The target is a STAS domain-containing protein from Nitrosomonadales.

Target sequence: MMKDMILRDGNRLIVSGAVTIENVVKLTELGSAMLNQEDWVIDMQQVTEVDSSAVSMLLEWQRRAHRQNGQIQFANLPEALKSLAQLYGVSELIPMG

Starting binder sequence: SREEAAERVREIVEEGLEEGKSPREIAEEILEYAKEQGYPSLLAQIFLLPPFPGPERKEVFLVLDEILEEQQ

The predicted pose of the binder on its target:
Amino acid sequence: MMKDMILRDGNRLIVSGAVTIENVVKLTELGSAMLNQEDWVIDMQQVTEVDSSAVSMLLEWQRRAHRQNGQIQFANLPEALKSLAQLYGVSELIPMG
Amino acid sequence: SREEAAERVREIVEEGLEEGKSPREIAEEILEYAKEQGYPSLLAQIFLLPPFPGPERKEVFLVLDEILEEQQ
């Protein structure tokens, strides 16, 4: 069930479903295990629900990409998540394509 | 429990601000608490994300993010 929430398509991870405090730690770990190349696109078009914990997920994946000398882009971020990133002043740290 | 950890993080911030600690000192204390409890540092950062926009917590959050980036 959890492993169906992130699907890999080449250098693209497709995130689906809810990203909330209830699942964010495990979901972050799952995606981190898939980030095995330098450059990634995280496609969030199929995310249906977020809370503020999702901001930390994006930041952790960003930090992992930097440790691997790579880059990560976040595509189709839900508007609620963009607003949360702005609230915490981290929009500049989250590269959006 | 996560609720107890979240409350402790809030207390660390509140007590540190009352004592005049810098945001960096507070962030480091939160990370040390997380290590002592066996929590991943991601969870410590998440506990700084309350539903309210407090300028002091926001500053601690940003400094904690910088520390995590430095540690690689």

All structures and outcomes here are computational predictions, untested by experiment.

## Candidate 1: Leu42Tyr

Leu42, in the binder's third helix, rests against target Val25, Thr28 and Ser56. With tyrosine in its place, the candidate outperforms the starting design in silico and becomes the incumbent, the design on which further substitutions are made.

Tyr42 lies against target Thr28 and Glu60 and hydrogen-bonds to Glu29, while its backbone bonds to Ser56. Binder Pro40 now covers target Val25. Tyrosine probably suits this partly polar patch because it combines a broad ring with a hydrogen-bond donor.

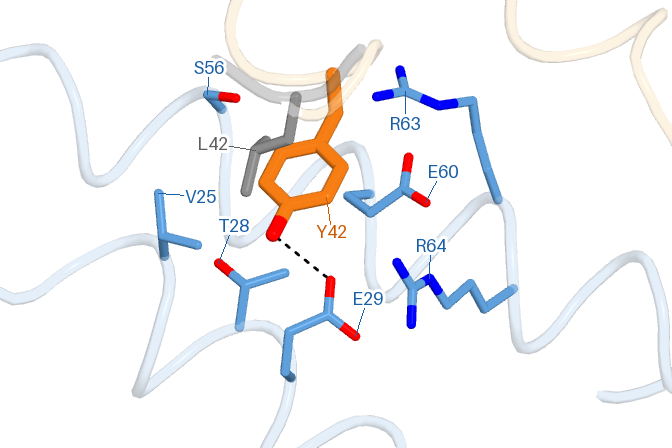
Leu42Tyr, with the old side chain gray, the new one orange, and target residues including Thr28, Glu29 and Glu60 blue. In every panel, a dashed line is a polar contact in that particular model; the description keeps to bonds found in a majority of the models.

## Candidate 2: Ile46Val and Lys58Arg

Binder Ile46, in helix 3, touches target Ser53 and Ser56, while Lys58, in helix 4, touches target Gly89. With valine and arginine substituted, the modelled interaction gets stronger, and both are carried forward.

Val46 keeps the contact with target Ser53. Arg58 adds a hydrogen bond to the backbone of target Gly89 and a salt bridge with Glu92. These polar links may explain the gain, although neither substitution is tested alone.

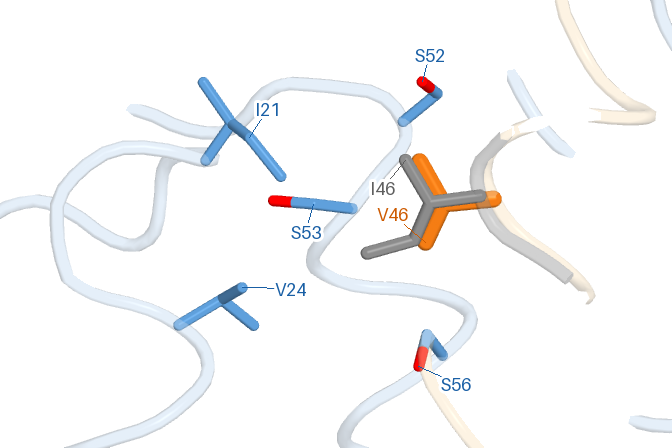
Ile46Val beside target Ser52, Ser53 and Ser56.

## Candidate 3: Leu49Ala

Leu49, in the binder loop after helix 3, leans on target Ser52 and Tyr88. The alanine candidate underperforms the incumbent in silico and is dropped.

Ala49 only grazes those residues. Binder Pro53 and Phe61 gain contacts with target Leu87 and Tyr88, respectively, but apparently cannot make up for the missing hydrophobic bulk.

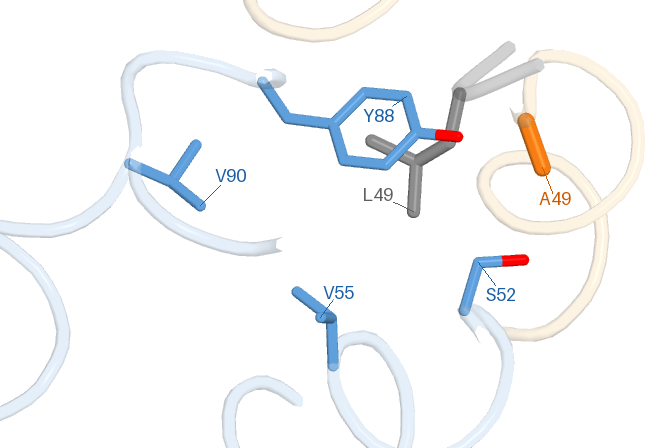
Leu49Ala beside target Ser52 and Tyr88.

## Candidate 4: Asp65Arg

This substitution reverses the charge of Asp65, a helix 4 residue that forms a salt bridge with target Arg63. The modelled interaction gets weaker, so aspartate stays.

Arg65 lies against target Leu93 instead, and binder Arg58 and Phe61 lose their packing against target Gly89 and Leu59. The likely cost is replacing a complementary charge pair with two positive side chains.

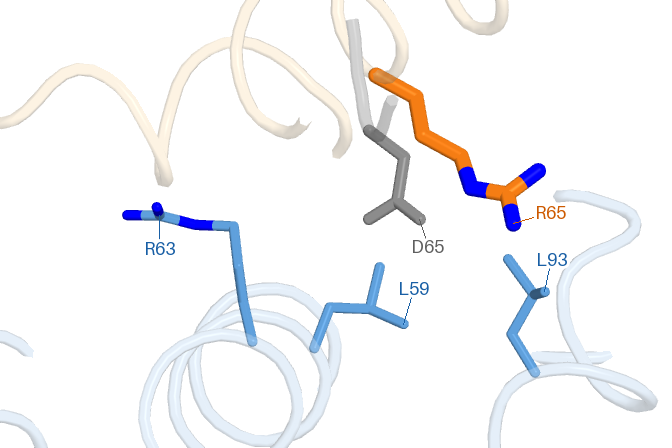
Asp65Arg with target Leu59, Arg63 and Leu93.

## Candidate 5: Arg10Glu and Leu62Glu

Glutamate replaces both Arg10, in helix 1, which has no lasting contact with the target, and Leu62, in helix 4, which touches target Leu93. The modelled interaction is essentially unchanged, and the incumbent stands.

Neither glutamate engages the target. Binder Pro51 gains contact with target Tyr88, while contacts with target Val25, Ser52 and Ser56 are lost elsewhere. The contact made by Leu62 appears dispensable.

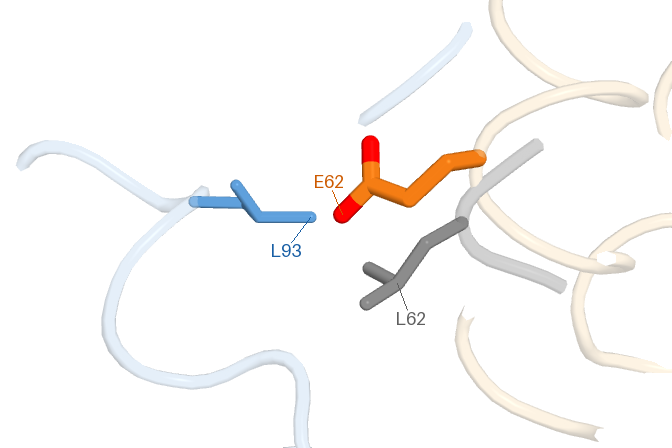
Leu62Glu beside target Leu93.

## Candidate 6: Gln45Asp and Leu68Phe

Both original residues meet target Arg63: Gln45, in helix 3, through a hydrogen bond, and Leu68, in helix 4, through packing. The backbone of Leu68 also bonds to target Arg67. In silico, this candidate underperforms by a wide margin and is discarded.

Asp45 bonds to target Ser56 rather than Arg63, showing that an opposite charge does not guarantee a salt bridge. Phe68 stays against target Arg63 but loses Arg67, and binder Tyr42 loses its hydrogen bonds. This disturbed polar network may explain the decline, with either substitution possibly responsible.

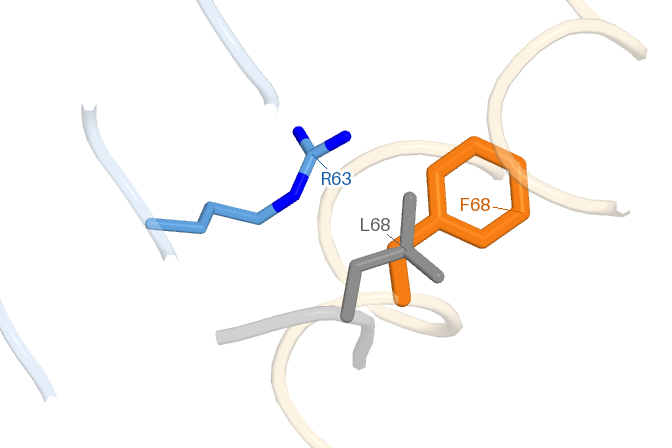
Leu68Phe beside target Arg63.

## Candidate 7: Leu43Ile and Phe61Leu

Leu43, in helix 3, touches target Val25, and Phe61, in helix 4, spans target Leu59, Val90 and Leu93. Substituting both weakens the modelled interaction, so neither change is kept.

Ile43 preserves its contact, whereas Leu61 reaches only target Val90. Reduced coverage of this hydrophobic patch is the likelier cause, though an effect of isoleucine cannot be excluded.

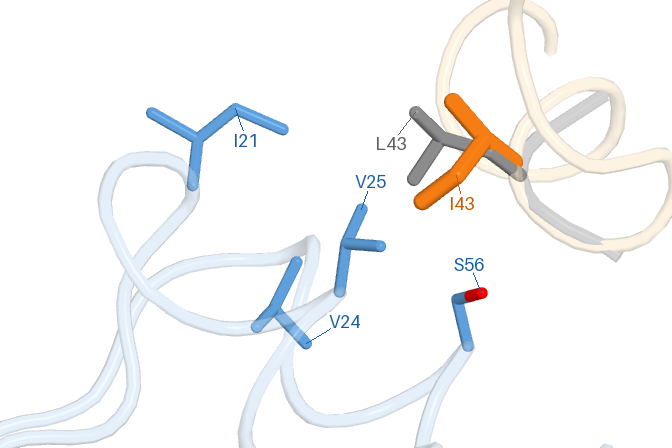
Leu43Ile near target Ile21, Val24 and Val25.

## Candidate 8: Tyr42Glu and Phe52Pro

Binder Tyr42 contacts target Thr28, Glu29, Ser56 and Glu60, while the loop residue Phe52 just brushes target Tyr88. The modelled interaction becomes much weaker with this pair, and the incumbent remains.

Pro52 settles against target Leu87 and Tyr88, but Glu42 loses the bond to target Glu29 and puts a negative charge beside Glu60. Repulsion and the missing ring plausibly outweigh any gain in the loop.

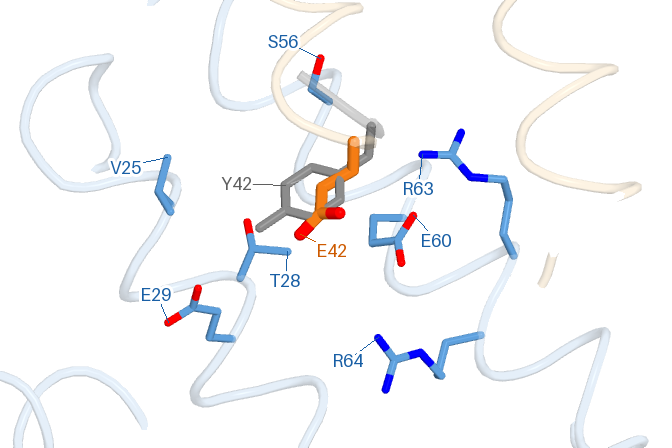
Tyr42Glu near target Thr28, Glu29 and Glu60.

## Candidate 9: Leu49Val

Valine shortens the binder side chain that rests on target Ser52 and Tyr88. The candidate performs on a par with the incumbent in silico and is not adopted.

Val49 makes only glancing contact with target Tyr88. However, binder Val46 and Pro50 pick up target Ser52 and Leu87, and binder Arg2 forms a salt bridge with target Asp51. These adjustments may be why valine is tolerated better than alanine.

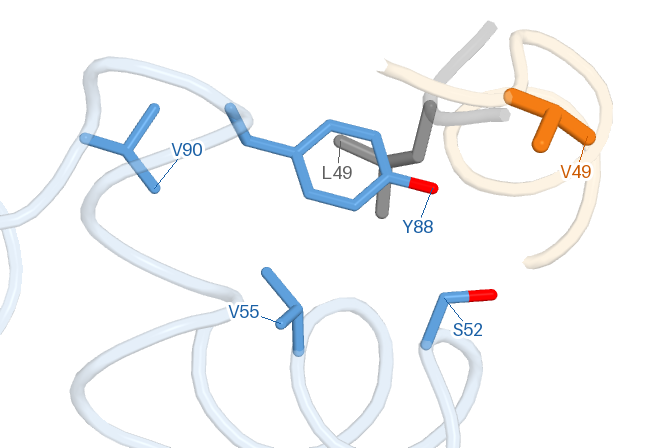
Leu49Val near target Ser52, Val55 and Tyr88.

## Candidate 10: Tyr42Glu

Here the only change is to the tyrosine that lies on target Thr28 and Glu60 and bonds to Glu29 and Ser56. The candidate greatly underperforms in silico, so Tyr42 is retained.

No reliable binding arrangement emerges, leaving the new contacts unknown. Glutamate is nevertheless sufficient for a large loss without Phe52Pro, consistent with an acid being poorly suited to this acidic patch.

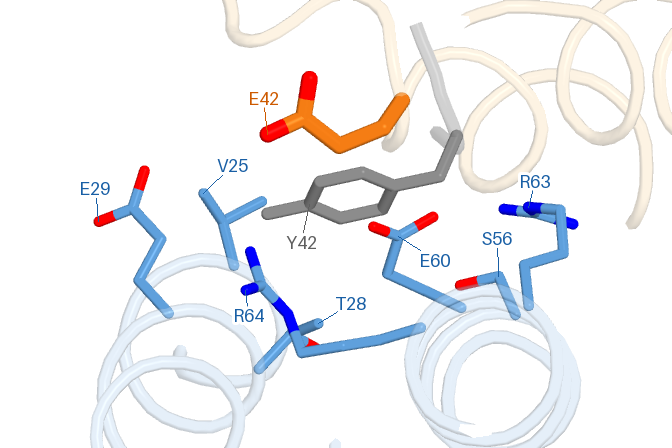
Tyr42Glu with target Glu29, Ser56 and Glu60.

## Candidate 11: Lys35Glu and Leu62Glu

Lys35, in binder helix 2, has no persistent target contact, and Leu62 touches target Leu93. With glutamate at both positions, the candidate outperforms the incumbent in silico and replaces it.

Neither new side chain holds a contact. Binder Val46 gains target Val55 and Tyr88, and binder Leu43 moves from target Val25 to Ser53. Meanwhile, binder Arg2 leaves target Ile21, and Tyr42 loses its bond to target Glu29. Added negative charge might act indirectly, but the contacts offer no clear explanation.

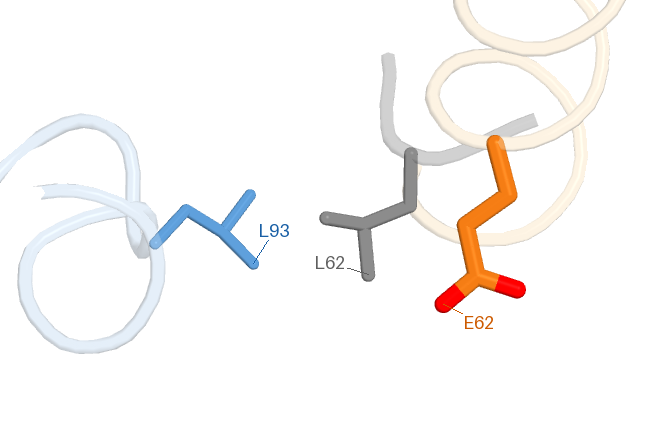
Leu62Glu with target Leu93.

## Candidate 12: Tyr42Phe and Val46Ile

In the incumbent, Tyr42 lies against target Thr28 and Glu60, and Val46 against target Val55 and Tyr88. Removing the tyrosine's hydroxyl while enlarging the valine makes the modelled interaction far weaker, and both changes are dropped.

Phe42 retains the ring's contacts and adds target Ser56. Ile46, however, loses valine's partners and merely skims target Ile21, Ser52, Ser53 and Ser56, while binder Phe47 loses target Ile21 and Ser53. Isoleucine may unseat helix 3, although its effect cannot be separated from that of the missing hydroxyl.

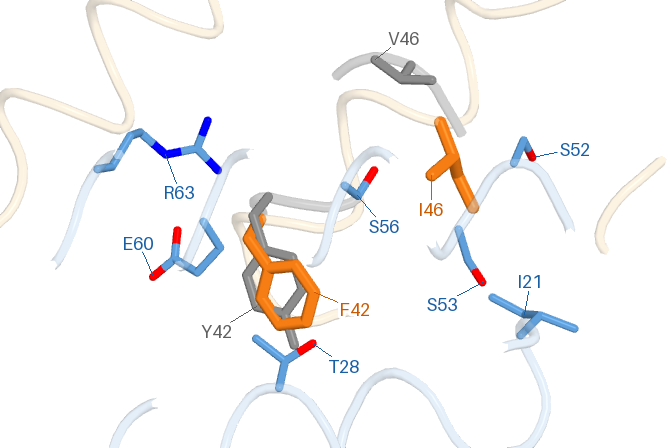
Tyr42Phe and Val46Ile near target Thr28, Ser53, Ser56 and Glu60.

## Candidate 13: Tyr42Asp and Phe61Trp

Aspartate replaces the ring on target Thr28 and Glu60, and tryptophan replaces the one on target Leu59, Val90 and Leu93. The candidate underperforms severely in silico and is set aside.

The binder cannot be placed with confidence. By analogy with Tyr42Glu, aspartate is a plausible cause, and the effect of tryptophan remains unknown.

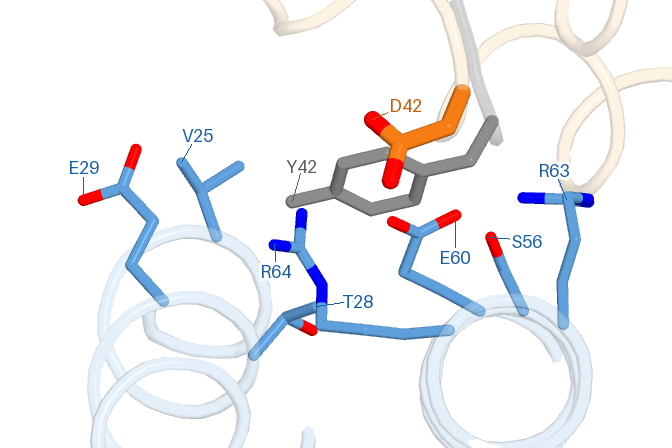
Tyr42Asp near target Thr28, Glu29 and Glu60.

## Candidate 14: Arg10Glu

This substitution reverses a charge in binder helix 1, at a position with no stable target contact. The modelled interaction weakens, leaving the incumbent in place.

Glu10 also finds no partner on the target, and binder Arg58 gains a salt bridge with target Glu92. These contacts do not account for the loss.

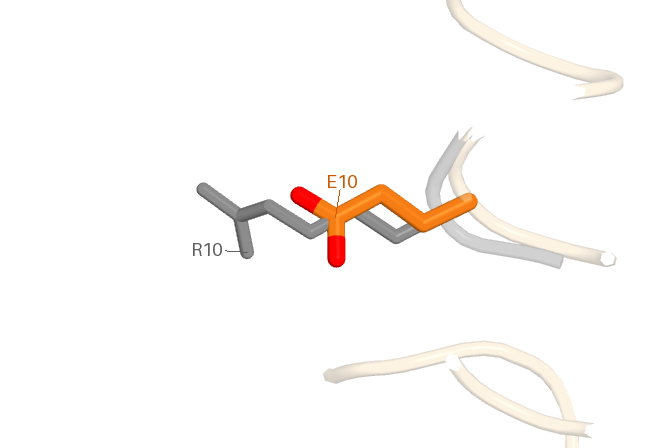
Arg10Glu, with no target residue near enough to be shown.

## Candidate 15: Tyr42Leu and Val46Ile

These substitutions restore the starting residues where Tyr42 meets target Thr28 and Glu60 and Val46 meets target Val55 and Tyr88. In silico, the candidate falls far below the incumbent and is not kept.

Its placement is too uncertain for contacts to be assigned. The result agrees with the earlier preference for tyrosine over leucine, though isoleucine may contribute.

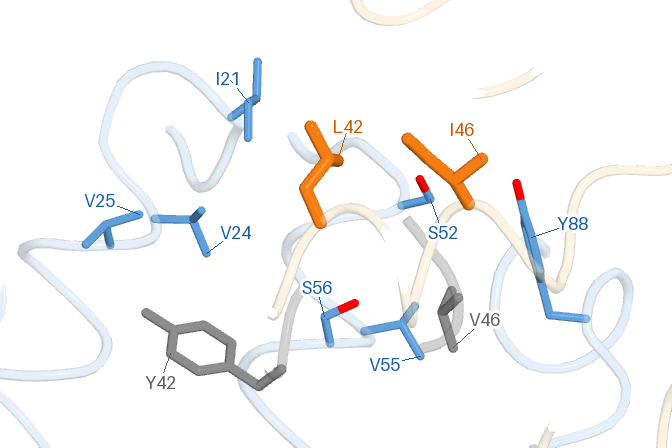
Tyr42Leu and Val46Ile superimposed on the incumbent's pose, near target Val25, Val55 and Tyr88.

## Candidate 16: Arg10Glu and Leu49Val

Binder Arg10 has no steady partner on the target, and Leu49 now only brushes target Tyr88. Substituted together, they give a stronger modelled interaction, and this candidate becomes the incumbent.

Glu10 and Val49 engage the target no more than their predecessors. Elsewhere, binder Arg2 forms a salt bridge with target Asp51 and Tyr42 regains its bond to target Glu29, while binder Phe47 and Pro51 give up some contacts. The benefit is probably indirect and dependent on context, since Arg10Glu alone is unfavorable and Leu49Val alone is neutral in an earlier incumbent.

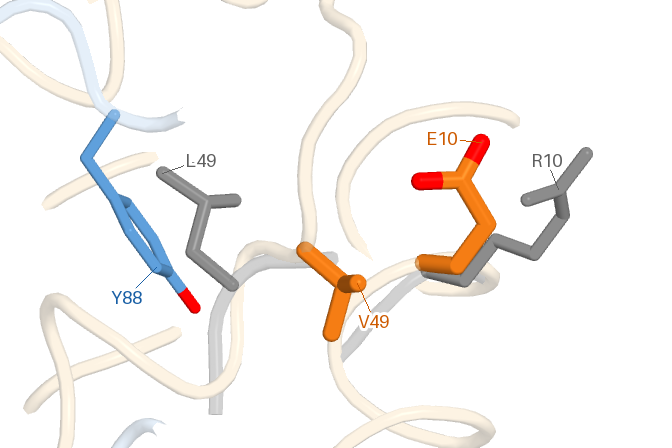
Leu49Val and Arg10Glu, with the previous binder superimposed on the new pose and target Tyr88 shown.

## Candidate 17: Phe47Asp and Glu69Lys

Phe47, in helix 3, touches target Ile21. Glu69, in helix 4, lies against target Arg63 and bonds through its backbone to target Arg67. The modelled interaction gets much weaker with these substitutions, and neither is retained.

Asp47 scarcely reaches target Ile21 and Ser52. Lys69 stays beside target Arg63 but loses Arg67, and binder Arg2 loses its salt bridge. Removing a hydrophobic contact and placing a positive charge near arginines could each be costly.

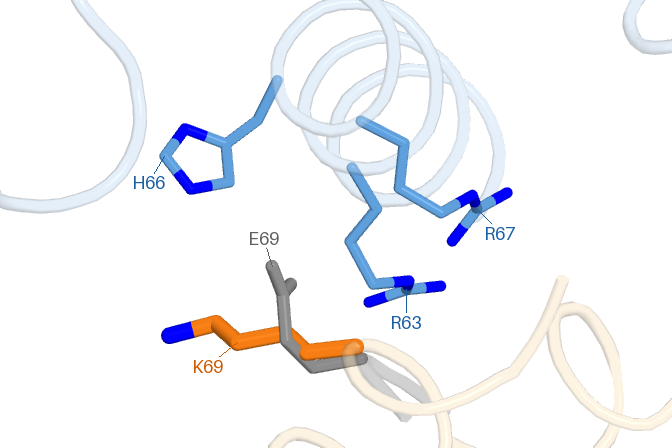
Glu69Lys near target Arg63, His66 and Arg67.

## Candidate 18: Tyr42Leu and Val46Ile

The paired reversion is applied to an incumbent whose Tyr42 contacts target Thr28, Glu29 and Glu60, and whose Val46 nestles among target Ser52, Val55, Ser56 and Tyr88. It underperforms heavily in silico, and the incumbent holds.

Again, no dependable complex is predicted. Leucine lacks tyrosine's ring and hydroxyl, and isoleucine may fit poorly where valine now sits.

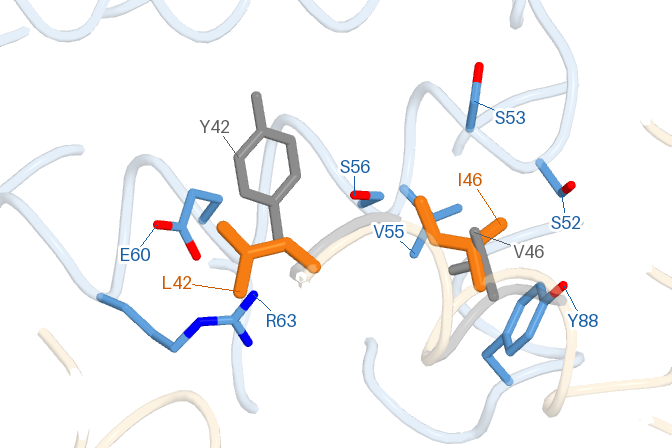
Tyr42Leu and Val46Ile superimposed on the incumbent's pose, near target Ser52, Val55, Glu60 and Tyr88.

## The resulting design

Candidate 16 is the best overall and far outperforms the starting binder in silico, with a confidently predicted interface. It carries Arg10Glu, Lys35Glu, Leu42Tyr, Ile46Val, Leu49Val, Lys58Arg and Leu62Glu.

Final binder sequence: SREEAAERVEEIVEEGLEEGKSPREIAEEILEYAEEQGYPSYLAQVFLVPPFPGPERREVFEVLDEILEEQQ

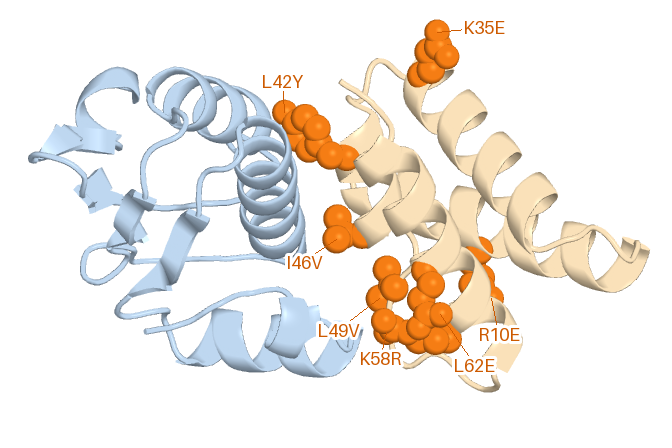
The whole final complex, with the target pale blue, the binder pale orange and side chains that differ from the start as orange spheres.

## What this target wants from a binder

In binder helix 3, the predictions most clearly favor tyrosine at position 42, against target Thr28 and Glu60 and within reach of Glu29. They also favor a compact valine at 46, beside target Val55 and Tyr88, though that evidence comes from paired substitutions. The hydrophobic binder residues Leu43 and Phe47 cover target Ile21.

Around target Arg63, the favored binder offers an acid at 65, a hydrogen-bonding glutamine at 45, and packing from Leu68 and Glu69. Near target Tyr88, Gly89 and Val90, it offers an aromatic Phe61 and an Arg58 that bonds to the target's backbone. Binder Arg2 pairs with target Asp51, and position 49 accepts leucine or valine. The glutamates at 10, 35 and 62 make no lasting contacts and suggest no general rule.

The predictions argue against an acid at 42, arginine at 65 and alanine at 49. With less certainty, because the changes come in pairs, they also disfavor returning to isoleucine at 46, shrinking Phe61, and introducing aspartate at 45 or 47, phenylalanine at 68 or lysine at 69.